Minibinder variants against an ABM domain-containing protein

The target is an ABM domain-containing protein from Chloroflexota.

Target sequence: MPIYKTARFQVREDAIEIAKVAIETFVATVKAKEPKTLYYTSWQERDGPSRFLHHFAFEDEVAEQFHRETEWVQEFVSILYPTLVSDGVEFIDYIAVATTQR

Starting binder sequence: NNEREAWNIRAMIRIIERVIERLRRAIEKGEVTELSLKAVEYLLRRTKKLMKKAKKIGNKELYRILKRIYRALKKVRRRIKKQLKQ

The predicted pose of the binder on its target:
Amino acid sequence: MPIYKTARFQVREDAIEIAKVAIETFVATVKAKEPKTLYYTSWQERDGPSRFLHHFAFEDEVAEQFHRETEWVQEFVSILYPTLVSDGVEFIDYIAVATTQR
Amino acid sequence: NNEREAWNIRAMIRIIERVIERLRRAIEKGEVTELSLKAVEYLLRRTKKLMKKAKKIGNKELYRILKRIYRALKKVRRRIKKQLKQ
Repeated sequence: MPIYKTARFQVREDAIEIAKVAIETFVATVKAKEPKTLYYTSWQERDGPSRFLHHFAFEDEVAEQFHRETEWVQEFVSILYPTLVSDGVEFIDYIAVATTQR
Repeated sequence: NNEREAWNIRAMIRIIERVIERLRRAIEKGEVTELSLKAVEYLLRRTKKLMKKAKKIGNKELYRILKRIYRALKKVRRRIKKQLKQ
């Protein structure tokens, strides 16, 4: 059963560029090394450029656990978390209702 | 522990070097903005903190790399400021 998640966070204004570079690097690594991560998408709010939404999905709980245990996730967290305005990333789990994705 | 700290510093170094490369390209294309300046000032502060951590764990190699990065960031900041005056 696929697992769908979002992560929402806000980056300090002076750290937006480094956060975006870190996100790009991280997403490229996920694409290359996590075949069971179905997708990982990062969005920046158009009218609130400090605010980001990551939307991602895993094939199953095994894939999710693999993702959480990787060194590149730990590296990403160590780079991203100091850039945040607050201490938190808001994680929410979702149940799929419908999609236009084939 | 000190090994985990060194690992995290090396990861941050890679990201900082990529940002420096992008800023240099922006300078060459005349595309720097006030956000470019804010970014390099953030990186100077962050690099200084990483130098303190490298010294605390006794990692001379990382300290020397970070010091070189700090000097490169100061040069980039100077070039950005000059371009923004134009």

All structures and binding outcomes described here are computed, not measured.

One would expect the R22->T variant to bind the target far more weakly than the incumbent, which at this point is the starting design. In the incumbent, R22 on the binder's first helix lies against the target's V21 and forms a salt bridge with its E24. With threonine there, no reliable bound arrangement emerges. Threonine is short and uncharged, so it probably cannot replace either the nonpolar stem or the positive tip of arginine. The change is dropped.

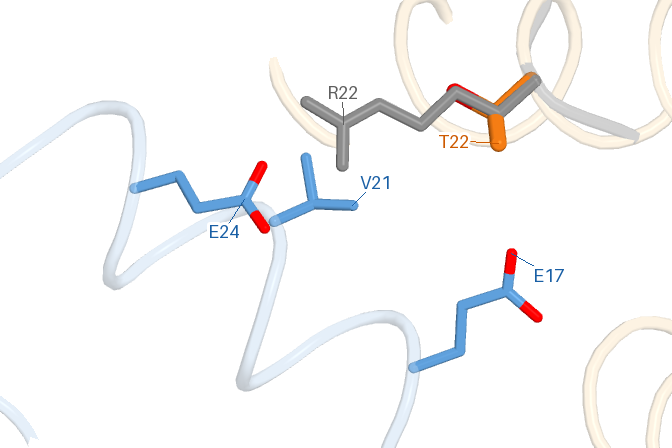
R22->T, with the variant laid onto the incumbent's pose near target E17, V21 and E24; in the close-ups the old side chain is gray, the new one orange and the target's residues blue. These views use one predicted model apiece and draw its polar contacts as dashes; only those that persist from model to model count as bonds in the text.

Following R22->K, the target is predicted to be bound about as well as by the incumbent. Lysine keeps the contact with the target's V21, and its salt bridge goes to the target's E17 instead of E24. This suggests that the position needs a long, positively charged side chain, and that either nearby glutamate can serve as its partner. With no clear gain, the binder keeps R22.

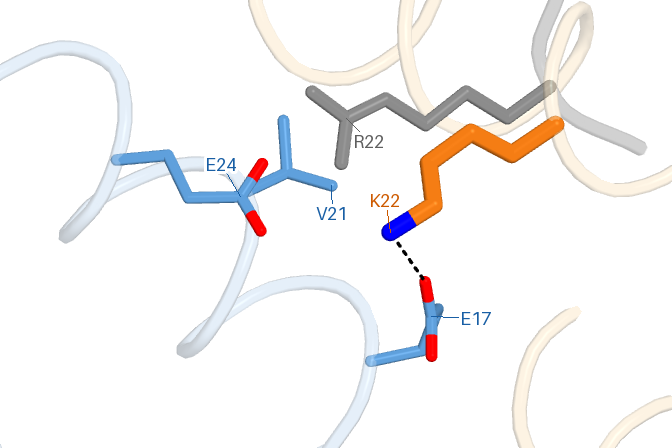
R22->K, shown with target E17, V21 and E24.

For the R4->Q variant, the modelled interface binds much as the incumbent's does. R4, near the start of the binder's first helix, only grazes the target's Q74, and the glutamine that replaces it makes no lasting contact with the target. The position appears to be peripheral, so losing its charge costs little. R4 stays.

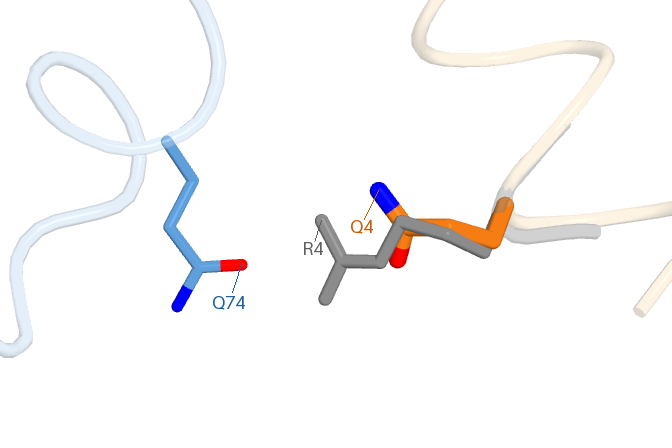
R4->Q, shown with target Q74.

The predicted binding verdict for K38->L is much worsened. K38, on the binder's second helix, forms a salt bridge with E13 and rests against D14, both in a loop of the target. Leucine still touches D14 but cannot pair with E13. The likely cost is both the lost charge pair and the placement of a greasy side chain beside acidic groups that prefer water or a positive partner. The binder keeps K38.

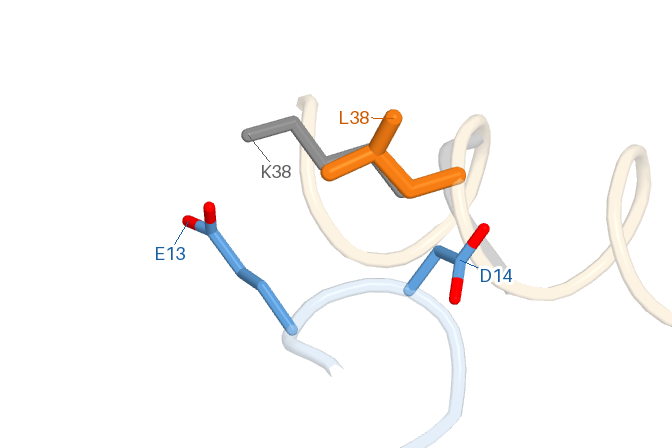
K38->L, shown with target E13 and D14.

The R18->N variant's computed affinity for the target is lower than the incumbent's. R18, on the binder's first helix, lies across the target's V21 and T25 and hydrogen bonds to T25. Asparagine retains only the contact with V21. Although it can form hydrogen bonds, it is probably too short to reach T25, and it offers less nonpolar surface than the arginine stem. The change is not kept.

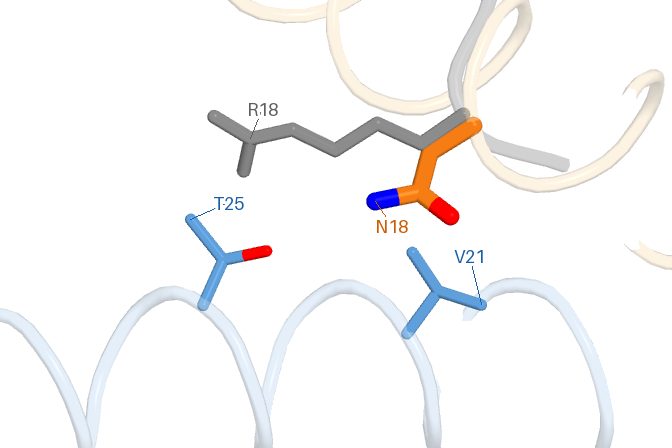
R18->N, shown with target V21 and T25.

Following A39->Y, the binder is predicted to hold the target far less tightly. A39, on the binder's second helix, makes only glancing contact with the target's D14 and E17, and the tyrosine variant cannot be placed on the target with any confidence. A light contact need not mean that there is room to spare: the helix probably passes too close to the target here to fit an aromatic ring. A39 stays for the next variant.

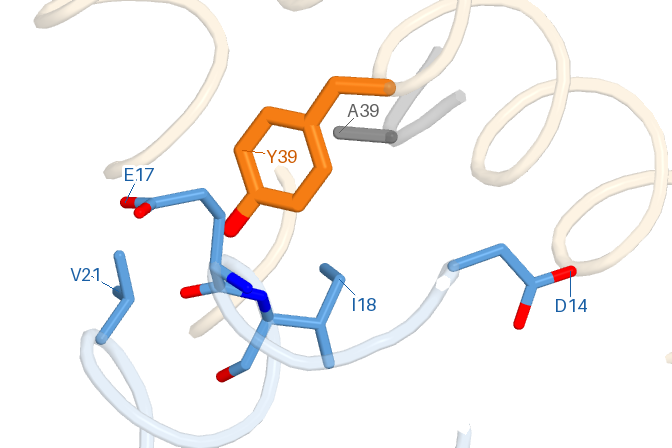
A39->Y, shown with target D14, E17, I18 and V21.

One would expect the A11->F variant to bind far more weakly than the incumbent. A11, on the binder's first helix, sits against the target's E75, the same glutamate that the binder's W7 touches and its R14 pairs with. With phenylalanine, the prediction settles on no dependable complex. The alanine methyl group probably lets the helices approach closely, whereas a bulky ring would push them apart and disturb the neighboring contacts. The change is discarded.

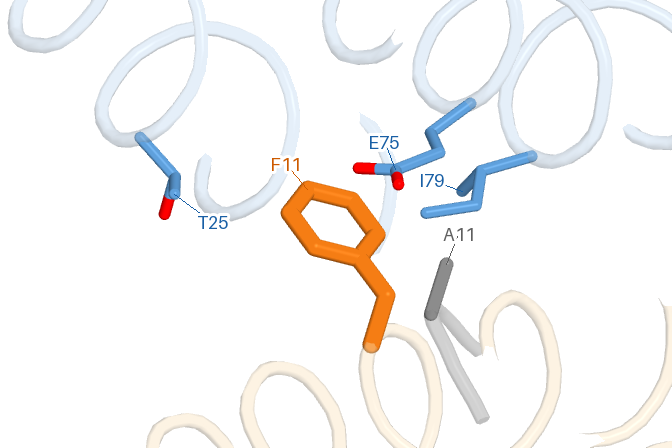
A11->F, shown with target T25, E75 and I79.

Following Y42->F, the target is predicted to be bound less well than by the incumbent. Y42, on the binder's second helix, lies against the target's D14, A15 and I18, where the loop runs into a helix. Phenylalanine touches the same residues, so the contacts do not explain the loss. The missing hydroxyl may suit this partly polar spot, although no specific hydrogen bond is identified for it. The binder keeps Y42.

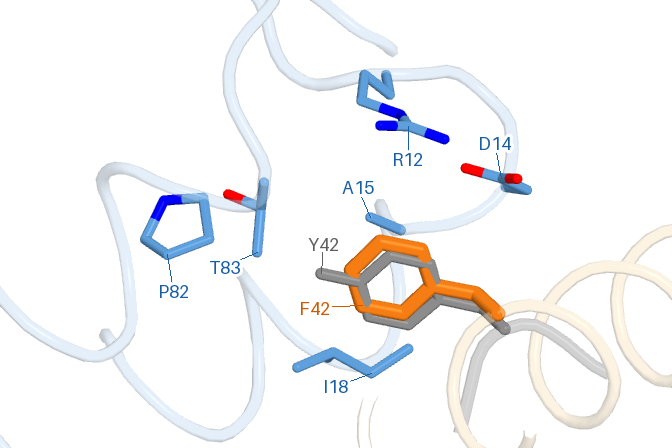
Y42->F, shown with target R12, D14, A15, I18, P82 and T83.

For the R22->E variant, the interface is predicted to bind far worse. The incumbent's arginine contacts the target's V21 and pairs with its E24, while the glutamate variant yields no trustworthy binding geometry. A negative charge facing the target's E17 and E24 would be repelled. Together with the threonine and lysine variants, this points to a need for positive charge on a long side chain. R22 is retained.

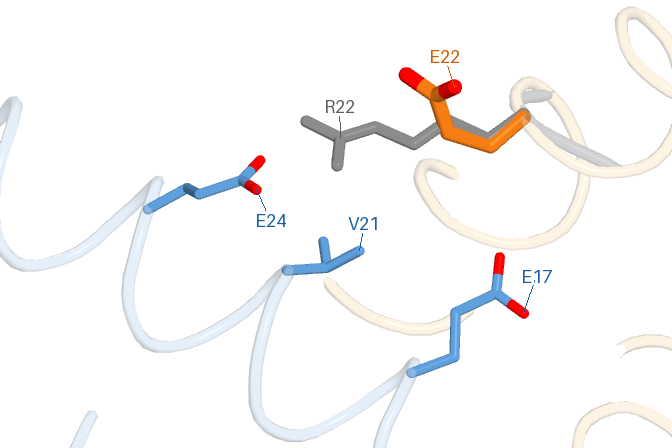
R22->E, with the variant laid onto the incumbent's pose near target E17, V21 and E24.

The predicted binding verdict for L35->Q is improved. L35, on the binder's second helix, has no persistent contact with the target, whereas glutamine hydrogen bonds to the backbone of the target's E13. Backbone groups in a loop are often free to take an outside partner, and a polar side chain plausibly suits this edge of the interface better than an unengaged leucine. The variant becomes the incumbent, and Q35 is carried forward.

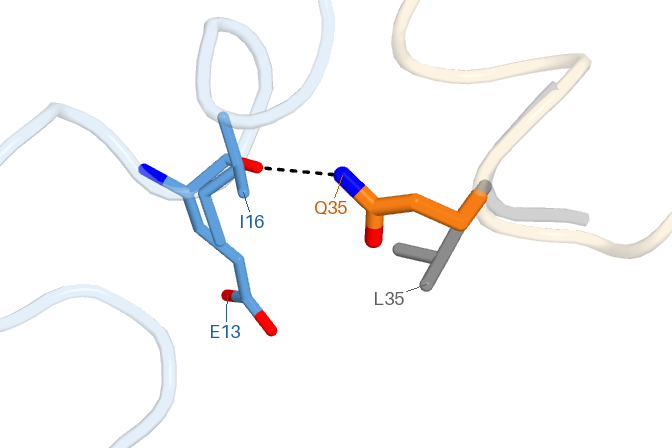
L35->Q, shown with target E13 and I16.

The Q35->R variant's computed affinity is about the same as that of the new incumbent. Arginine gives up the hydrogen bond to the target's E13 backbone and only brushes its I16 and P49. Since the prediction holds up without that bond, the bond is unlikely to be the whole reason for glutamine's advantage over leucine. What glutamine and arginine share is a long, flexible, polar side chain, which may be what matters. Q35 stays.

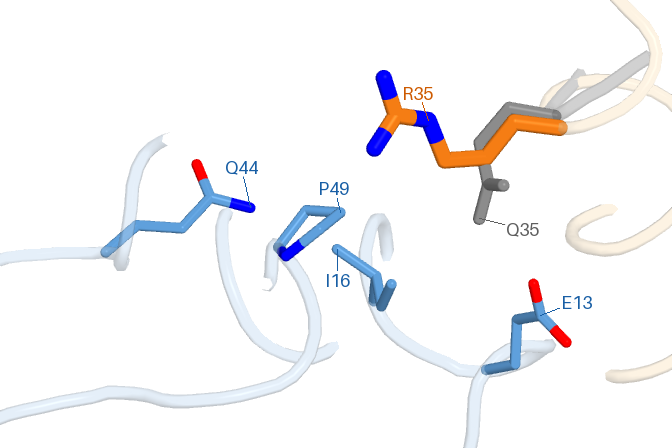
Q35->R, shown with target E13, I16, Q44 and P49.

Following A39->T, the binder is predicted to hold the target more tightly. In the current incumbent, A39 rests against the target's E17, and threonine does the same. Elsewhere, the binder's M12 and I15 both lose contact with the target's I18, so the contacts offer no clear account of the gain. Threonine may fill the space a little better while remaining far smaller than tyrosine, with a hydroxyl that is compatible with acidic surroundings. T39 joins Q35 in the incumbent.

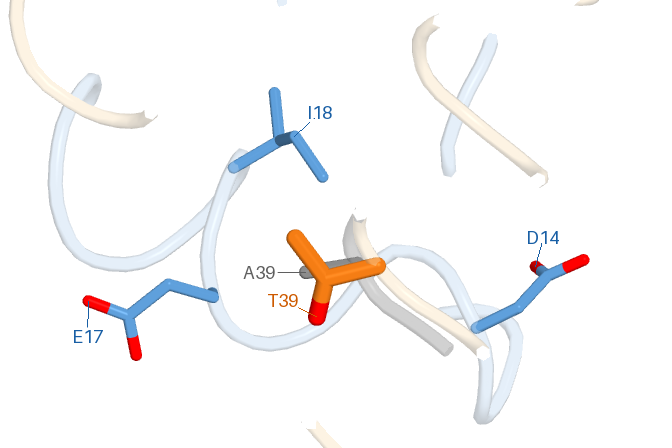
A39->T, shown with target D14, E17 and I18.

One would expect the Y42->R variant to bind far more weakly than the incumbent. The binder adopts a different pose, in which the tyrosine's contacts with the target's D14, A15 and I18 are gone and arginine merely skims the target's E24. A positive charge might look suitable beside D14, but the ring's fit against A15 and I18 seems to help hold the binder in place. Phenylalanine, which keeps the ring, preserves those contacts and gives a milder loss. Y42 is kept.

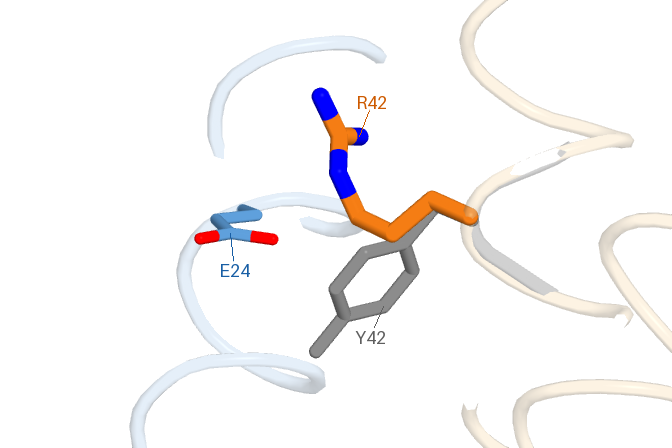
Y42->R, with the old binder laid onto the new pose and target E24 drawn.

Following T39->I, the target is predicted to be bound far worse than by the incumbent. T39 lies against the target's E17, while the isoleucine variant has no convincing docked structure. Both side chains branch at the beta carbon, but isoleucine is larger and has no hydroxyl. With alanine tolerated, threonine preferred and tyrosine also strongly disfavored, the site appears to have a tight size limit, and may also favor some polarity. T39 stays.

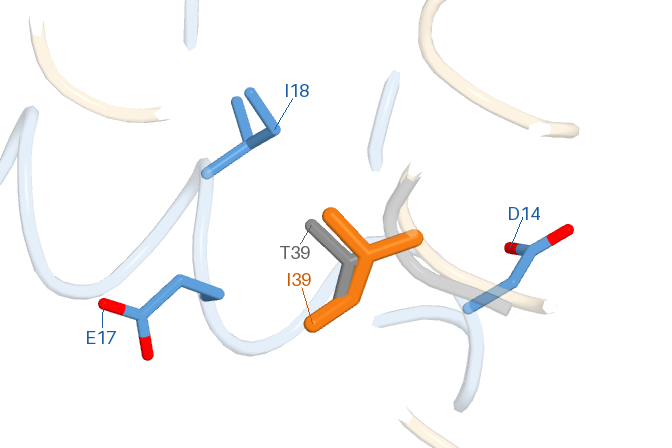
T39->I, shown with target D14, E17 and I18.

For the N8->L variant, the modelled interface binds better. Position 8, on the binder's first helix, contacts the target's S78 both before and after the change. Elsewhere, the binder's R46 gains a hydrogen bond to the backbone of the target's I79, and the binder's I15 loses contact with the target's A22. Leucine favors helices more than asparagine does and is easier to bury, so it may steady the helix and let the binder seat slightly differently. L8 is carried forward with Q35 and T39.

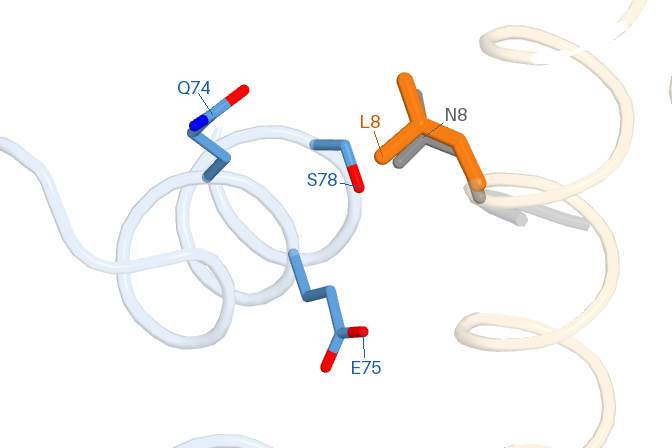
N8->L, shown with target Q74, E75 and S78.

The predicted binding verdict for M12->L is much worsened. Methionine and leucine at this first-helix position both touch the target's I79, but the surrounding contacts shift. The binder's W7 loses its hydrogen bond to the target's E75, its I15 trades the target's I79 for I18, and its R18 no longer lies against the target's T25. Branched leucine probably cannot follow the path of the slender, flexible methionine, and the misfit spreads along the helix. The binder keeps M12.

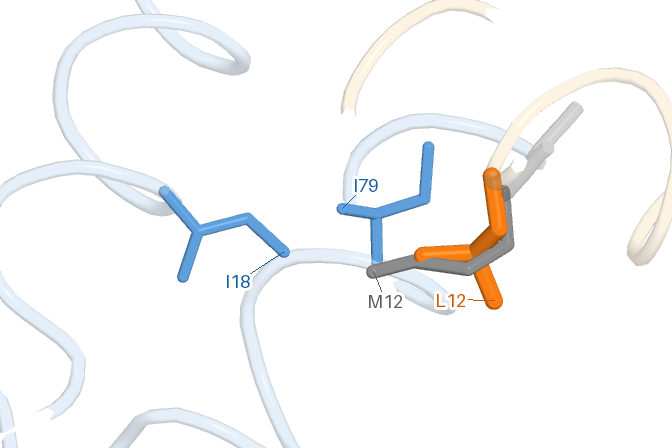
M12->L, shown with target I18 and I79.

The best design overall carries N8->L, L35->Q and A39->T. It is predicted to bind far better than the starting design, and its interface is modelled with confidence.

Final binder sequence: NNEREAWLIRAMIRIIERVIERLRRAIEKGEVTEQSLKTVEYLLRRTKKLMKKAKKIGNKELYRILKRIYRALKKVRRRIKKQLKQ

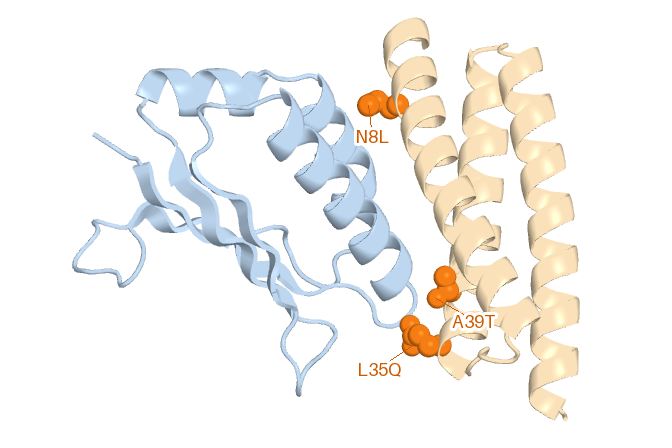
The whole final complex, with the target pale blue, the binder pale orange and the side chains that differ from the start as orange spheres.

Against this target, the predictions favor a closely fitted nonpolar center bordered by positive and polar side chains. The binder's M12, I15, V19 and L43 together cover the target's I18, V21 and I79. Of these only M12 is varied, and it is preferred to leucine. Tyrosine is favored at binder position 42, over the target's D14, A15 and I18, and leucine at position 8, against the target's S78.

Around that center, the predictions favor arginine or lysine at binder position 22, facing the target's E17 and E24, lysine at 38 for the target's E13, and the reach of arginine at 18 for the target's T25. Glutamine or arginine suits position 35, and position 4 accepts either too. The binder's W7 and R14 at the target's E75, R45 at its D14, and R46 at its S78, I79 and P82 also contribute modelled contacts, though no variant tests them.

Small side chains are favored where the binder approaches closely, with alanine at 11 and threonine at 39. The predictions argue against bulk at those positions, a short or acidic residue at 22, a shortened side chain at 18, leucine at 12 or 38, and the loss of either the ring or the hydroxyl at 42.